User: A glutamate in a loop of my target, a thiamine-binding protein domain-containing protein, meets both chains of an antibody Fv. How is it held?

Target: MKVCELTLVPLGQGTSCSKYVAGALDSIKDMEGIQYELNPMGTVIAAEELSTLYKAIEIMQESVFKKGANRVYSVIKIDDRRDKERDFHEKIKSVEEKLEK

Starting Fv: VH: EVQLLESGGGLVQPGGSLRLSCAASGFTFDDYEMSWVRQAPGKGLEWVSSIDGKGRSTYYADSVKGRFTISRDNSKNTLYLQMNSLRAEDTAVYYCARVYDYRGLRFKPMDVWGQGTTVTVSS VL: QAVLTQPASLSASPGASASLTCTLRSGIDLDIFAIYWYQQKPGSPPQYLLRYYTESSKQQGSGVPSRFSGSKDASANAGILLISGLQSEDEADYYCMISTSTGKVFGGGTKLTVL

Co-folded model of the target and the binder:
């Protein structure tokens, strides 16, 4: 299981970010193979594969530009733990508990 | 053993109402999204409606929106479909399906299906 | 508006392979969707066969033989169900599905005849 926290900060767009946050979540709403949860600092995203995580990040960041931003500051934290199979099941359960709330 | 059993189908006139039930057993019912899927005679599968495990979110196909209401009673392990303002094109076998959110990654296989209940809308 | 298109019928010989296609309407990228496959025999409910998302993220339904497999053809924007070593019991209707945030979309189904 790979987990990231993504923070997208549109630069030069004033202090209101709600339309950009809403647009970013909307851009991945149909994407399968992920779980995500909004928090006050950004969005937590989980996937089985790094390529799926990077796809989600790319889609979300691109959505900010589509909403009229000309510059985006992105902070990406990735936890990529590749333990034994039992650890994989424990990771999925832990992410489910965090993301379902 | 996971089982789903639909009931409440029958013959009804256009404009009439009918309530379908789906009795679930063998799993923790409130952990699972549930769906109704219908199949008109000689036709393919059509998704009708879905409801999340806790009953907080409901979704409808455009063809039934405003006429059908999905609900669940988690204390009775039962899924419902209230069908109002029925039309001839609603004639179908109605299946109840469990959606398994495998590994918590928002995958949506309908992994268990009931046997279906037949609804006929005719004069 | 997502639409899945399947050929209405396909025939293949016992022991051969059948390749069933499920094409997503152009302009909607299949890459973000898993393709779910269901088998339906006459008089019976559908049964879940498998899901394909990527080669590293796929799932076989309970009791489904490994001769059933899924893939995607990116150039055709299509999911593919491959059935190898065809047996007479594989004669059935096959439906593909995708799931969106607002609902589920089925293809029209393919009737597979095993001659």
């Amino acid at each position: 299981m790979k987990v990231c926290e993504l923070t997208l900060v549109p630069l030069g767009q004033g202090t209101s970010c709600s339309k950009y946050v809403a647009g970013a979540l909307d851009s991945i709403k149909d994407m399968e193979g992920i779980q995500y949860e909004l928090n006050p600092m950004g969005t937590v995203i989980a996937a089985e594969e790094l390529s799926t995580l990077y796809k989600a990040i790319e889609i979300m960041q691109e959505s900010v530009f589509k909403k009229g931003a000309n510059r985006v500051y992105s902070v990406i934290k990735i936890d990529d733990r590749r333990d034994k199979e039992r650890d994989f099941h424990e990771k999925i359960k832990s992410v489910e508990e965090k993301l379902e709330k | 053993e996971v089982q789903l059993l639909e009931s409440g189908g029958g013959l009804v006139q256009p404009g009439g109402s009918l309530r379908l039930s789906c009795a679930a057993s063998g799993f923790t019912f409130d952990d699972y999204e549930m769906s109704w899927v219908r199949q008109a005679p000689g036709k393919g599968l059509e998704w009708v409606s879905s409801i999340d495990g806790k009953g907080r979110s409901t979704y409808y196909a455009d063809s039934v929106k405003g006429r059908f209401t999905i609900s669940r009673d988690n204390s009775k392990n039962t899924l419902y479909l209230q069908m109002n303002s029925l039309r001839a094109e609603d004639t179908a076998v109605y299946y109840c399906a469990r959606v398994y959110d495998y590994r918590g990654l928002r995958f949506k296989p309908m992994d268990v299906w009931g046997q279906g209940t037949t609804v006929t809308v005719s004069s | 508006q997502a639409v899945l298109t399947q050929p209405a019928s396909l025939s293949a010989s016992p022991g051969a392979s059948a390749s069933l296609t499920c094409t997503l309407r152009s302009g909607i990228d299949l890459d973000i969707f898993a393709i779910y496959w269901y088998q339906q025999k006459p008089g019976s409910p559908p049964q879940y066969l498998l899901r394909y998302y990527t080669e590293s993220s796929k799932q076989q339904g309970s009791g489904v033989p490994s001769r059933f497999s899924g893939s995607k053809d990116a150039s055709a924007n299509a999911g593919i169900l491959l059935i190898s070593g065809l047996q007479s019991e594989d004669e059935a209707d096959y439906y593909c599905m995708i799931s969106t945030s607002t609902g589920k979309v089925f293809g029209g189904g393919t009737k597979l005849t095993v001659l």

Advisor: That is target Glu32, contacted by light-chain Ile32, Ala34, Tyr36 and Tyr53 and heavy-chain Phe107. The surrounding target surface is largely acidic, with Asp30, Glu48 and Glu49. Numbering runs sequentially along each chain, without an antibody scheme. All structures and outcomes here are computed predictions rather than measurements.

User: Heavy-chain Leu105 in CDR-H3 lies against target Met1, Gly33 and Glu48, with backbone hydrogen bonds to Gly33 and Ile34. Would L105S bind better or worse?

Advisor: Far worse, by prediction, with no reliable placement on the target. Serine is probably too small and polar to replace leucine's packing.

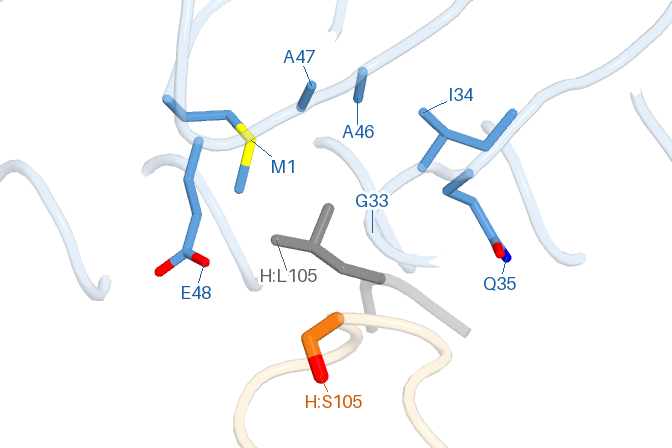
Heavy-chain L105S is overlaid on the parent's pose, old side chain gray and new orange, with target residues including Met1, Gly33 and Glu48 in blue. These views use one predicted model apiece and draw its polar contacts as dashes; only those that persist from model to model count as bonds in the text.

User: Light-chain Ala34 in CDR-L1 hydrogen-bonds through its backbone to target Glu32, and Ser57 in CDR-L2 bonds to target Glu48. Is A34N+S57R predicted to bind more strongly?

Advisor: No, far more weakly, and no convincing complex emerges. Either larger side chain might crowd the interface, but their effects can't be separated.

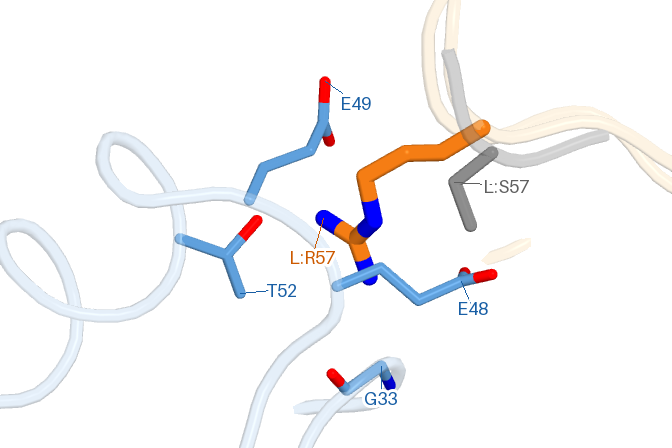
Light-chain S57R is overlaid on the parent's pose near target Glu48 and Glu49.

User: Light-chain Tyr53 in CDR-L2 covers target Glu32 and Gly33 and bonds to the Glu32 backbone. Is changing it along with that leucine, as heavy-chain L105H + light-chain Y53T, an upgrade?

Advisor: No, it's a large predicted downgrade, leaving the binding mode uncertain. Both original residues rest on target Gly33, so that loop may lose support from both chains.

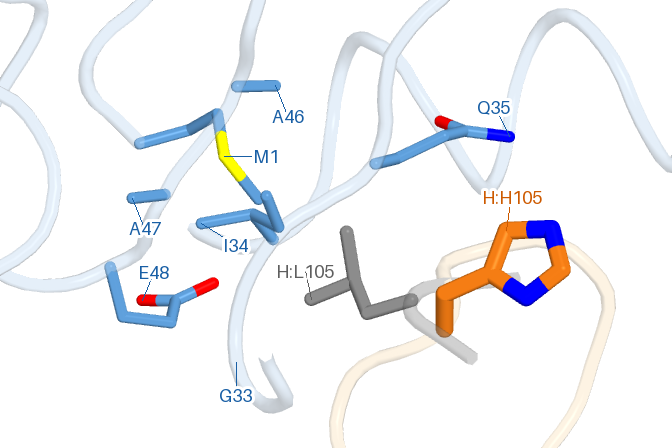
Heavy-chain L105H is shown with target Met1, Gly33 and Glu48.

User: Light-chain Phe33 in CDR-L1 rests on target Asp30. Will F33I let the binder engage more strongly?

Advisor: No, about as strongly in the model, so the parent stays. Ile33 grazes target Glu32, and light-chain Ile32 gains contact with target Lys55. The aromatic ring seems dispensable.

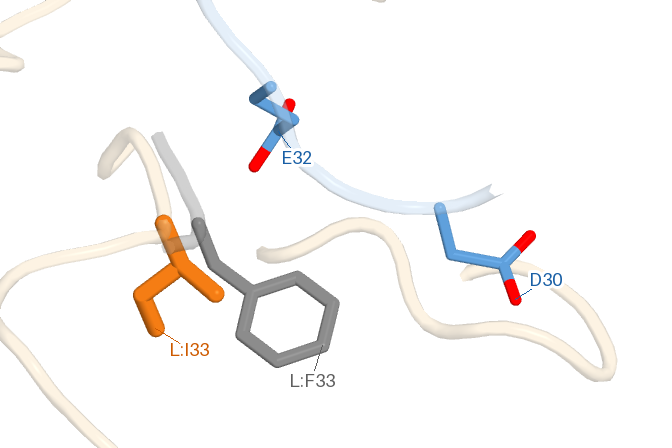
Light-chain F33I is shown with target Asp30 and Glu32.

User: Light-chain Ile32 in CDR-L1 sits against target Asp30 and Met31 and pairs backbones with Glu32, which light-chain Tyr53 also holds. Would I32H+Y53H disrupt binding?

Advisor: Yes, predicted binding weakens, and the Fv has no dependable placement. Histidine may reproduce the original packing poorly at either position.

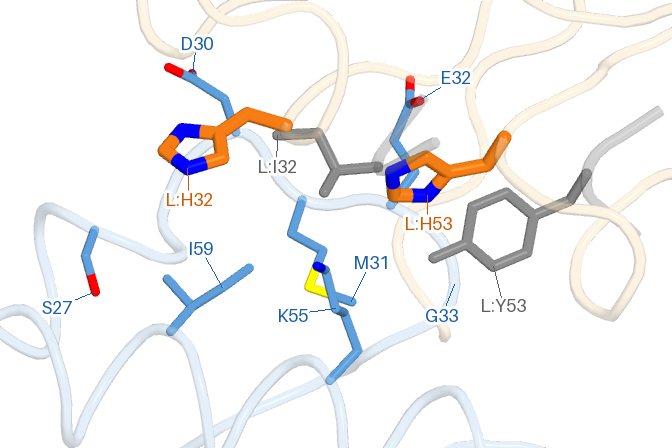
Light-chain I32H+Y53H is shown with target Asp30, Met31, Glu32 and Gly33.

User: Light-chain Asp31 in CDR-L1 forms a salt bridge with target Lys55. Would D31T bind better or worse than the parent?

Advisor: Better, by prediction, and it becomes the parent. Threonine only brushes Lys55, so its contacts don't explain the gain. Shedding a negative charge near an acidic surface may help.

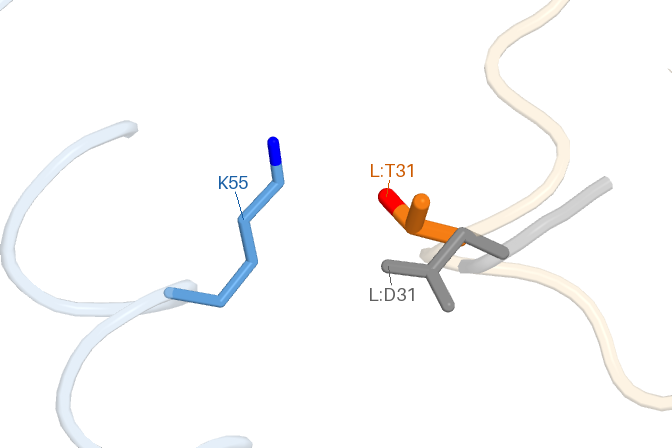
Light-chain D31T is shown with target Lys55.

User: Heavy-chain Asp31 in CDR-H1 has no lasting target contact. Is D31Q predicted to bind more strongly?

Advisor: No, it appears comparable and isn't kept. Glutamine also stays off the target, which may be why. Heavy-chain Leu105 regains backbone bonds to target Gly33 and Ile34, missing in this parent, while heavy-chain Arg106 loses one to Ile34.

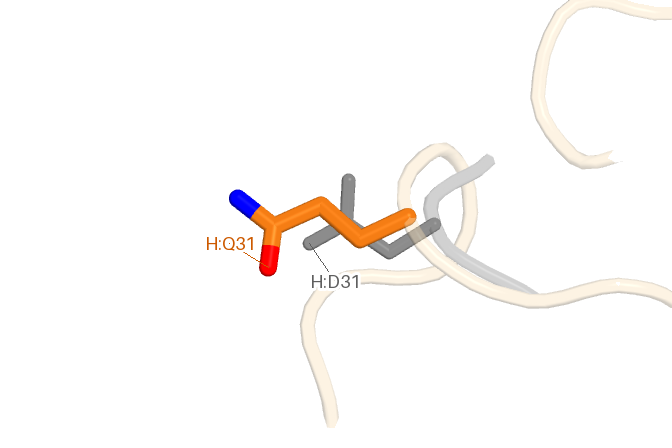
Heavy-chain D31Q has no target residue close enough to draw.

User: Light-chain Ala34 and Tyr53 both hydrogen-bond to target Glu32. Is A34D+Y53Q an upgrade?

Advisor: No, it's a steep predicted downgrade, without a trustworthy bound structure. Aspartate could repel Glu32, and glutamine lacks tyrosine's flat ring; either or both may matter.

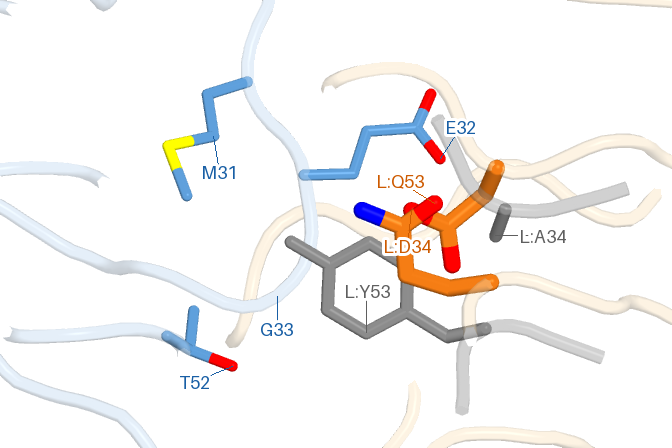
Light-chain A34D+Y53Q is shown with target Glu32, Gly33 and Thr52.

User: Light-chain Ser99 in CDR-L3 just skims target Asp30 and Glu32. Will S99R let the binder engage more strongly?

Advisor: No, predicted binding is about as strong, and the parent stays. Arginine forms a salt bridge with Glu32, and heavy-chain Arg103 gains packing against target Met1 and Glu85. The cost of stripping water from the charges may cancel the benefit.

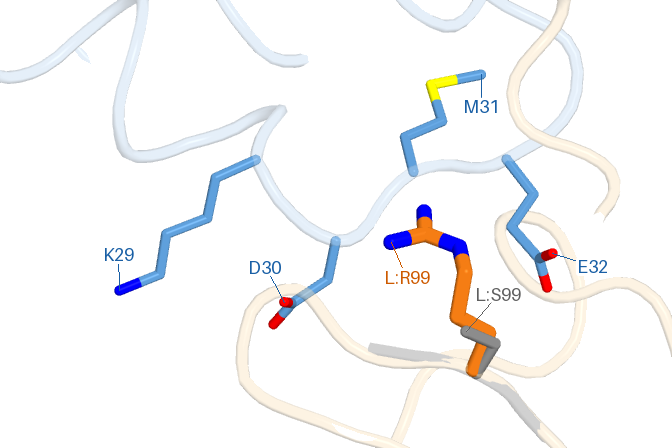
Light-chain S99R is shown with target Asp30 and Glu32.

User: Heavy-chain Met110 in CDR-H3 makes no persistent target contact, and light-chain Thr100 in CDR-L3 grazes target Asp30. Would heavy-chain M110L + light-chain T100Q disrupt binding?

Advisor: No, it enhances predicted binding, and both substitutions join the parent. Neither adds a contact itself. Heavy-chain Leu105 recovers its two backbone bonds, and heavy-chain Arg106 trades its bond with target Ile34 for one to the Met31 backbone. CDR-H3 may sit better, though neither substitution can take sole credit.

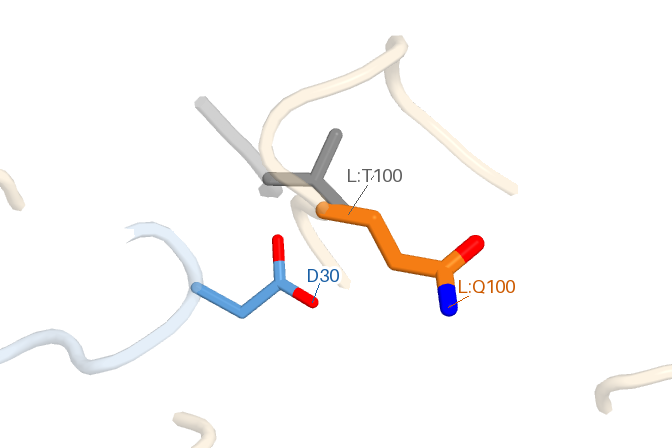
Light-chain T100Q is shown with target Asp30.

User: Heavy-chain Arg103 in CDR-H3 forms salt bridges with target Glu48 and Glu85, while light-chain Ala34 bonds to target Glu32. Would heavy-chain R103S + light-chain A34V bind better or worse?

Advisor: Far worse, in the prediction. Serine loses the bridges, and valine presses against Glu32 without the backbone bond. Contacts with target Asp30, Met31 and Lys55 also drop away. Valine's branching may displace the target loop, but this trial alone can't assign blame.

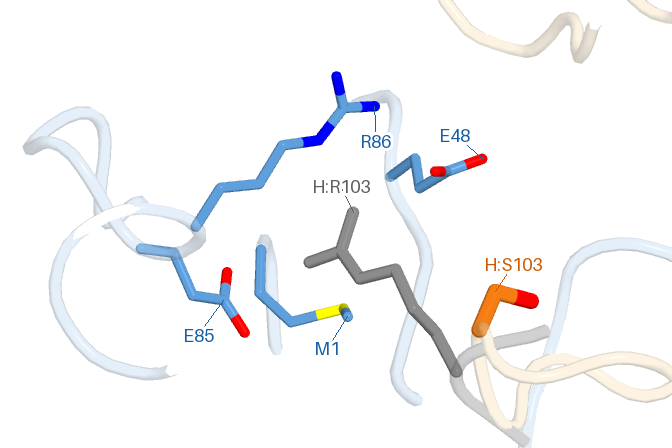
Heavy-chain R103S is shown with target Glu48 and Glu85.

User: Heavy-chain Pro109 in CDR-H3 has no stable contact with the target. Is P109S predicted to bind more strongly?

Advisor: Yes, it appears to, and it becomes the parent. Serine stays off the target too, but heavy-chain Tyr102 gains a hydrogen bond to target Glu48, and heavy-chain Arg103 reaches target Met1. Releasing proline's backbone constraint may let the whole loop settle more favorably.

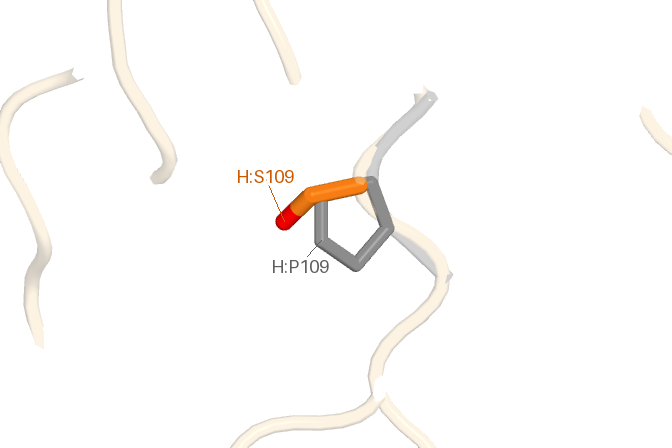
Heavy-chain P109S has no target residue close enough to draw.

User: Heavy-chain Leu105 now nestles among target Met1, Gly33, Ile34 and Glu48. Is L105I an upgrade?

Advisor: No, it's a large predicted downgrade. Isoleucine touches target Met1, Gly33, Ala47 and Glu48 but loses both backbone bonds, and heavy-chain Arg106 releases target Lys29. Branching next to the backbone probably distorts the pairing, so shape seems to matter beyond hydrophobicity.

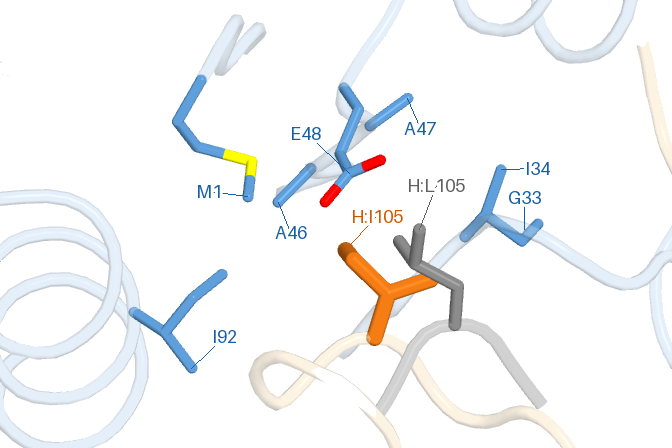
Heavy-chain L105I is shown with target Met1, Gly33, Ile34, Ala47 and Glu48.

User: Light-chain Asp29 in CDR-L1 forms a salt bridge with target Lys55 in this parent. Will D29W let the binder engage more strongly?

Advisor: No, less strongly, as modelled. Tryptophan finds no lasting contact, so the likely cost is a charge pair lost without replacement.

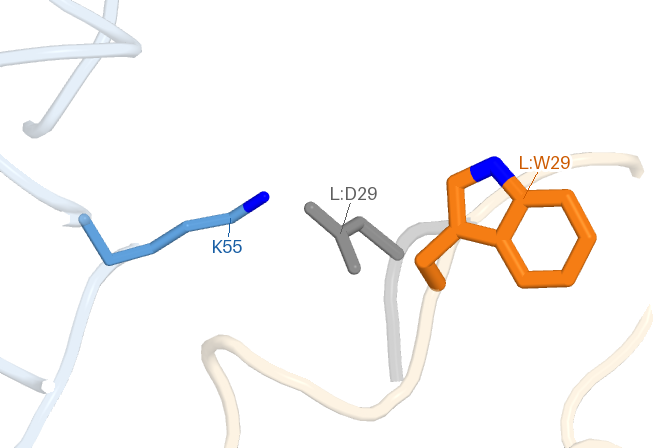
Light-chain D29W is shown with target Lys55.

User: Light-chain Ser56 in CDR-L2 leans on target Glu49. Would S56Y disrupt binding?

Advisor: No, predicted binding looks undisturbed, and the parent stays. Tyrosine keeps the Glu49 contact, suggesting there is spare room. Heavy-chain Tyr102 loses its bond to target Glu48 without evident cost.

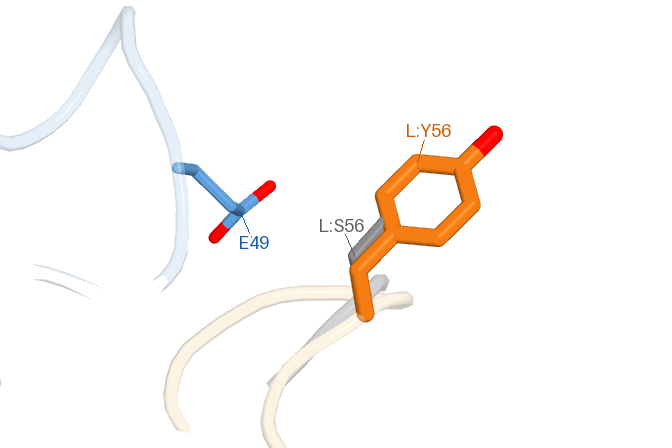
Light-chain S56Y is shown with target Glu49.

User: Heavy-chain Arg103 touches target Met1 and pairs with Glu48 and Glu85. Would R103S alone bind better or worse?

Advisor: Neither; the prediction is about the same, and it isn't kept. Serine hardly reaches Met1 and Glu48, while heavy-chain Leu105 and Arg106 add packing on target Ala47 and Gln35, respectively. The bridges seem expendable, which implicates light-chain A34V in the earlier pair, although the parent has since changed.

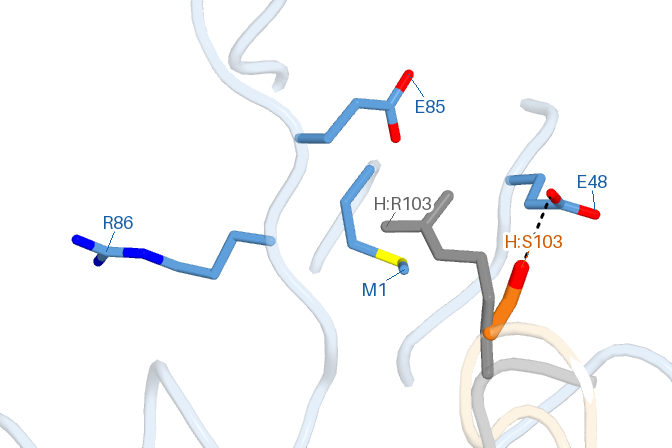
Heavy-chain R103S is shown with target Met1, Glu48 and Glu85.

User: Heavy-chain Arg106 in CDR-H3 bonds to the backbone of target Lys29 and Met31 and lies along Ile34 and Tyr36. Is R106Y predicted to bind more strongly?

Advisor: No, it appears to bind far more weakly. Tyrosine shifts onto target Gly33 through Gln35, Ala47 and Glu48, and heavy-chain Leu105 leaves target Met1. Arginine can donate hydrogen bonds to several backbone carbonyls at once, which probably keeps the loop in register.

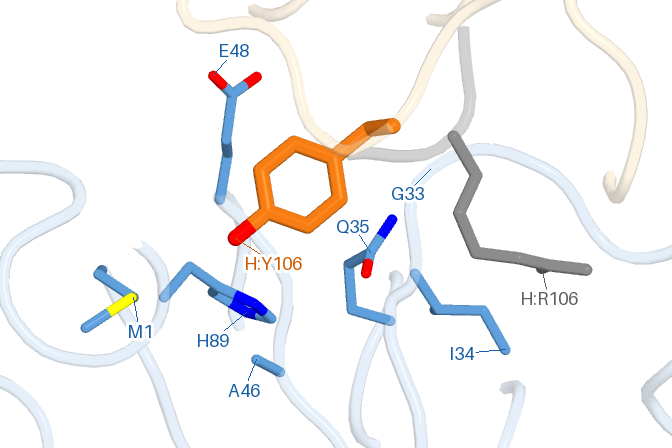
Heavy-chain R106Y is shown near target Gly33, Ile34, Gln35 and Glu48, with the parent overlaid on the new pose.

User: Which design is best overall?

Advisor: The one carrying heavy-chain P109S+M110L and light-chain D31T+T100Q. It is predicted to bind far better than the starting Fv, with a confidently modelled interface.

Final Fv: VH: EVQLLESGGGLVQPGGSLRLSCAASGFTFDDYEMSWVRQAPGKGLEWVSSIDGKGRSTYYADSVKGRFTISRDNSKNTLYLQMNSLRAEDTAVYYCARVYDYRGLRFKSLDVWGQGTTVTVSS VL: QAVLTQPASLSASPGASASLTCTLRSGIDLTIFAIYWYQQKPGSPPQYLLRYYTESSKQQGSGVPSRFSGSKDASANAGILLISGLQSEDEADYYCMISQSTGKVFGGGTKLTVL

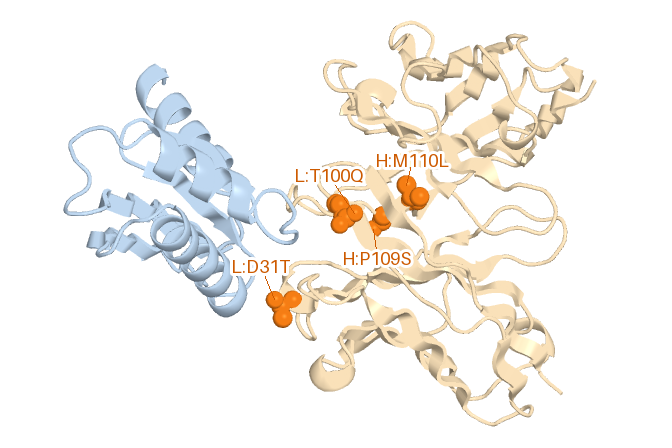
The whole final complex shows the target in pale blue and the binder in pale orange, with side chains that differ from the start as orange spheres.

User: What does this target want from a binder?

Advisor: The predictions favor a close fit to the target loop from Lys29 to Ile34, rich in backbone hydrogen bonds. That means leucine at heavy-chain 105 and arginine at 106. Around target Glu32, they favor small light-chain Ala34, aliphatic Ile32 and aromatic Tyr53, though that evidence comes from paired substitutions. They also favor acidic light-chain Asp29 opposite target Lys55, with neutral threonine at light-chain 31.

The predicted gains come from residues that end up with little or no target contact, including heavy-chain Ser109. Heavy-chain 103 and light-chain 33, 56 and 99 tolerate the substitutions tried, and an extra salt bridge guarantees nothing. The changes to avoid, by these predictions, are polar or beta-branched residues at heavy-chain 105, tyrosine at heavy-chain 106, tryptophan at light-chain 29 and probably added bulk at light-chain 34.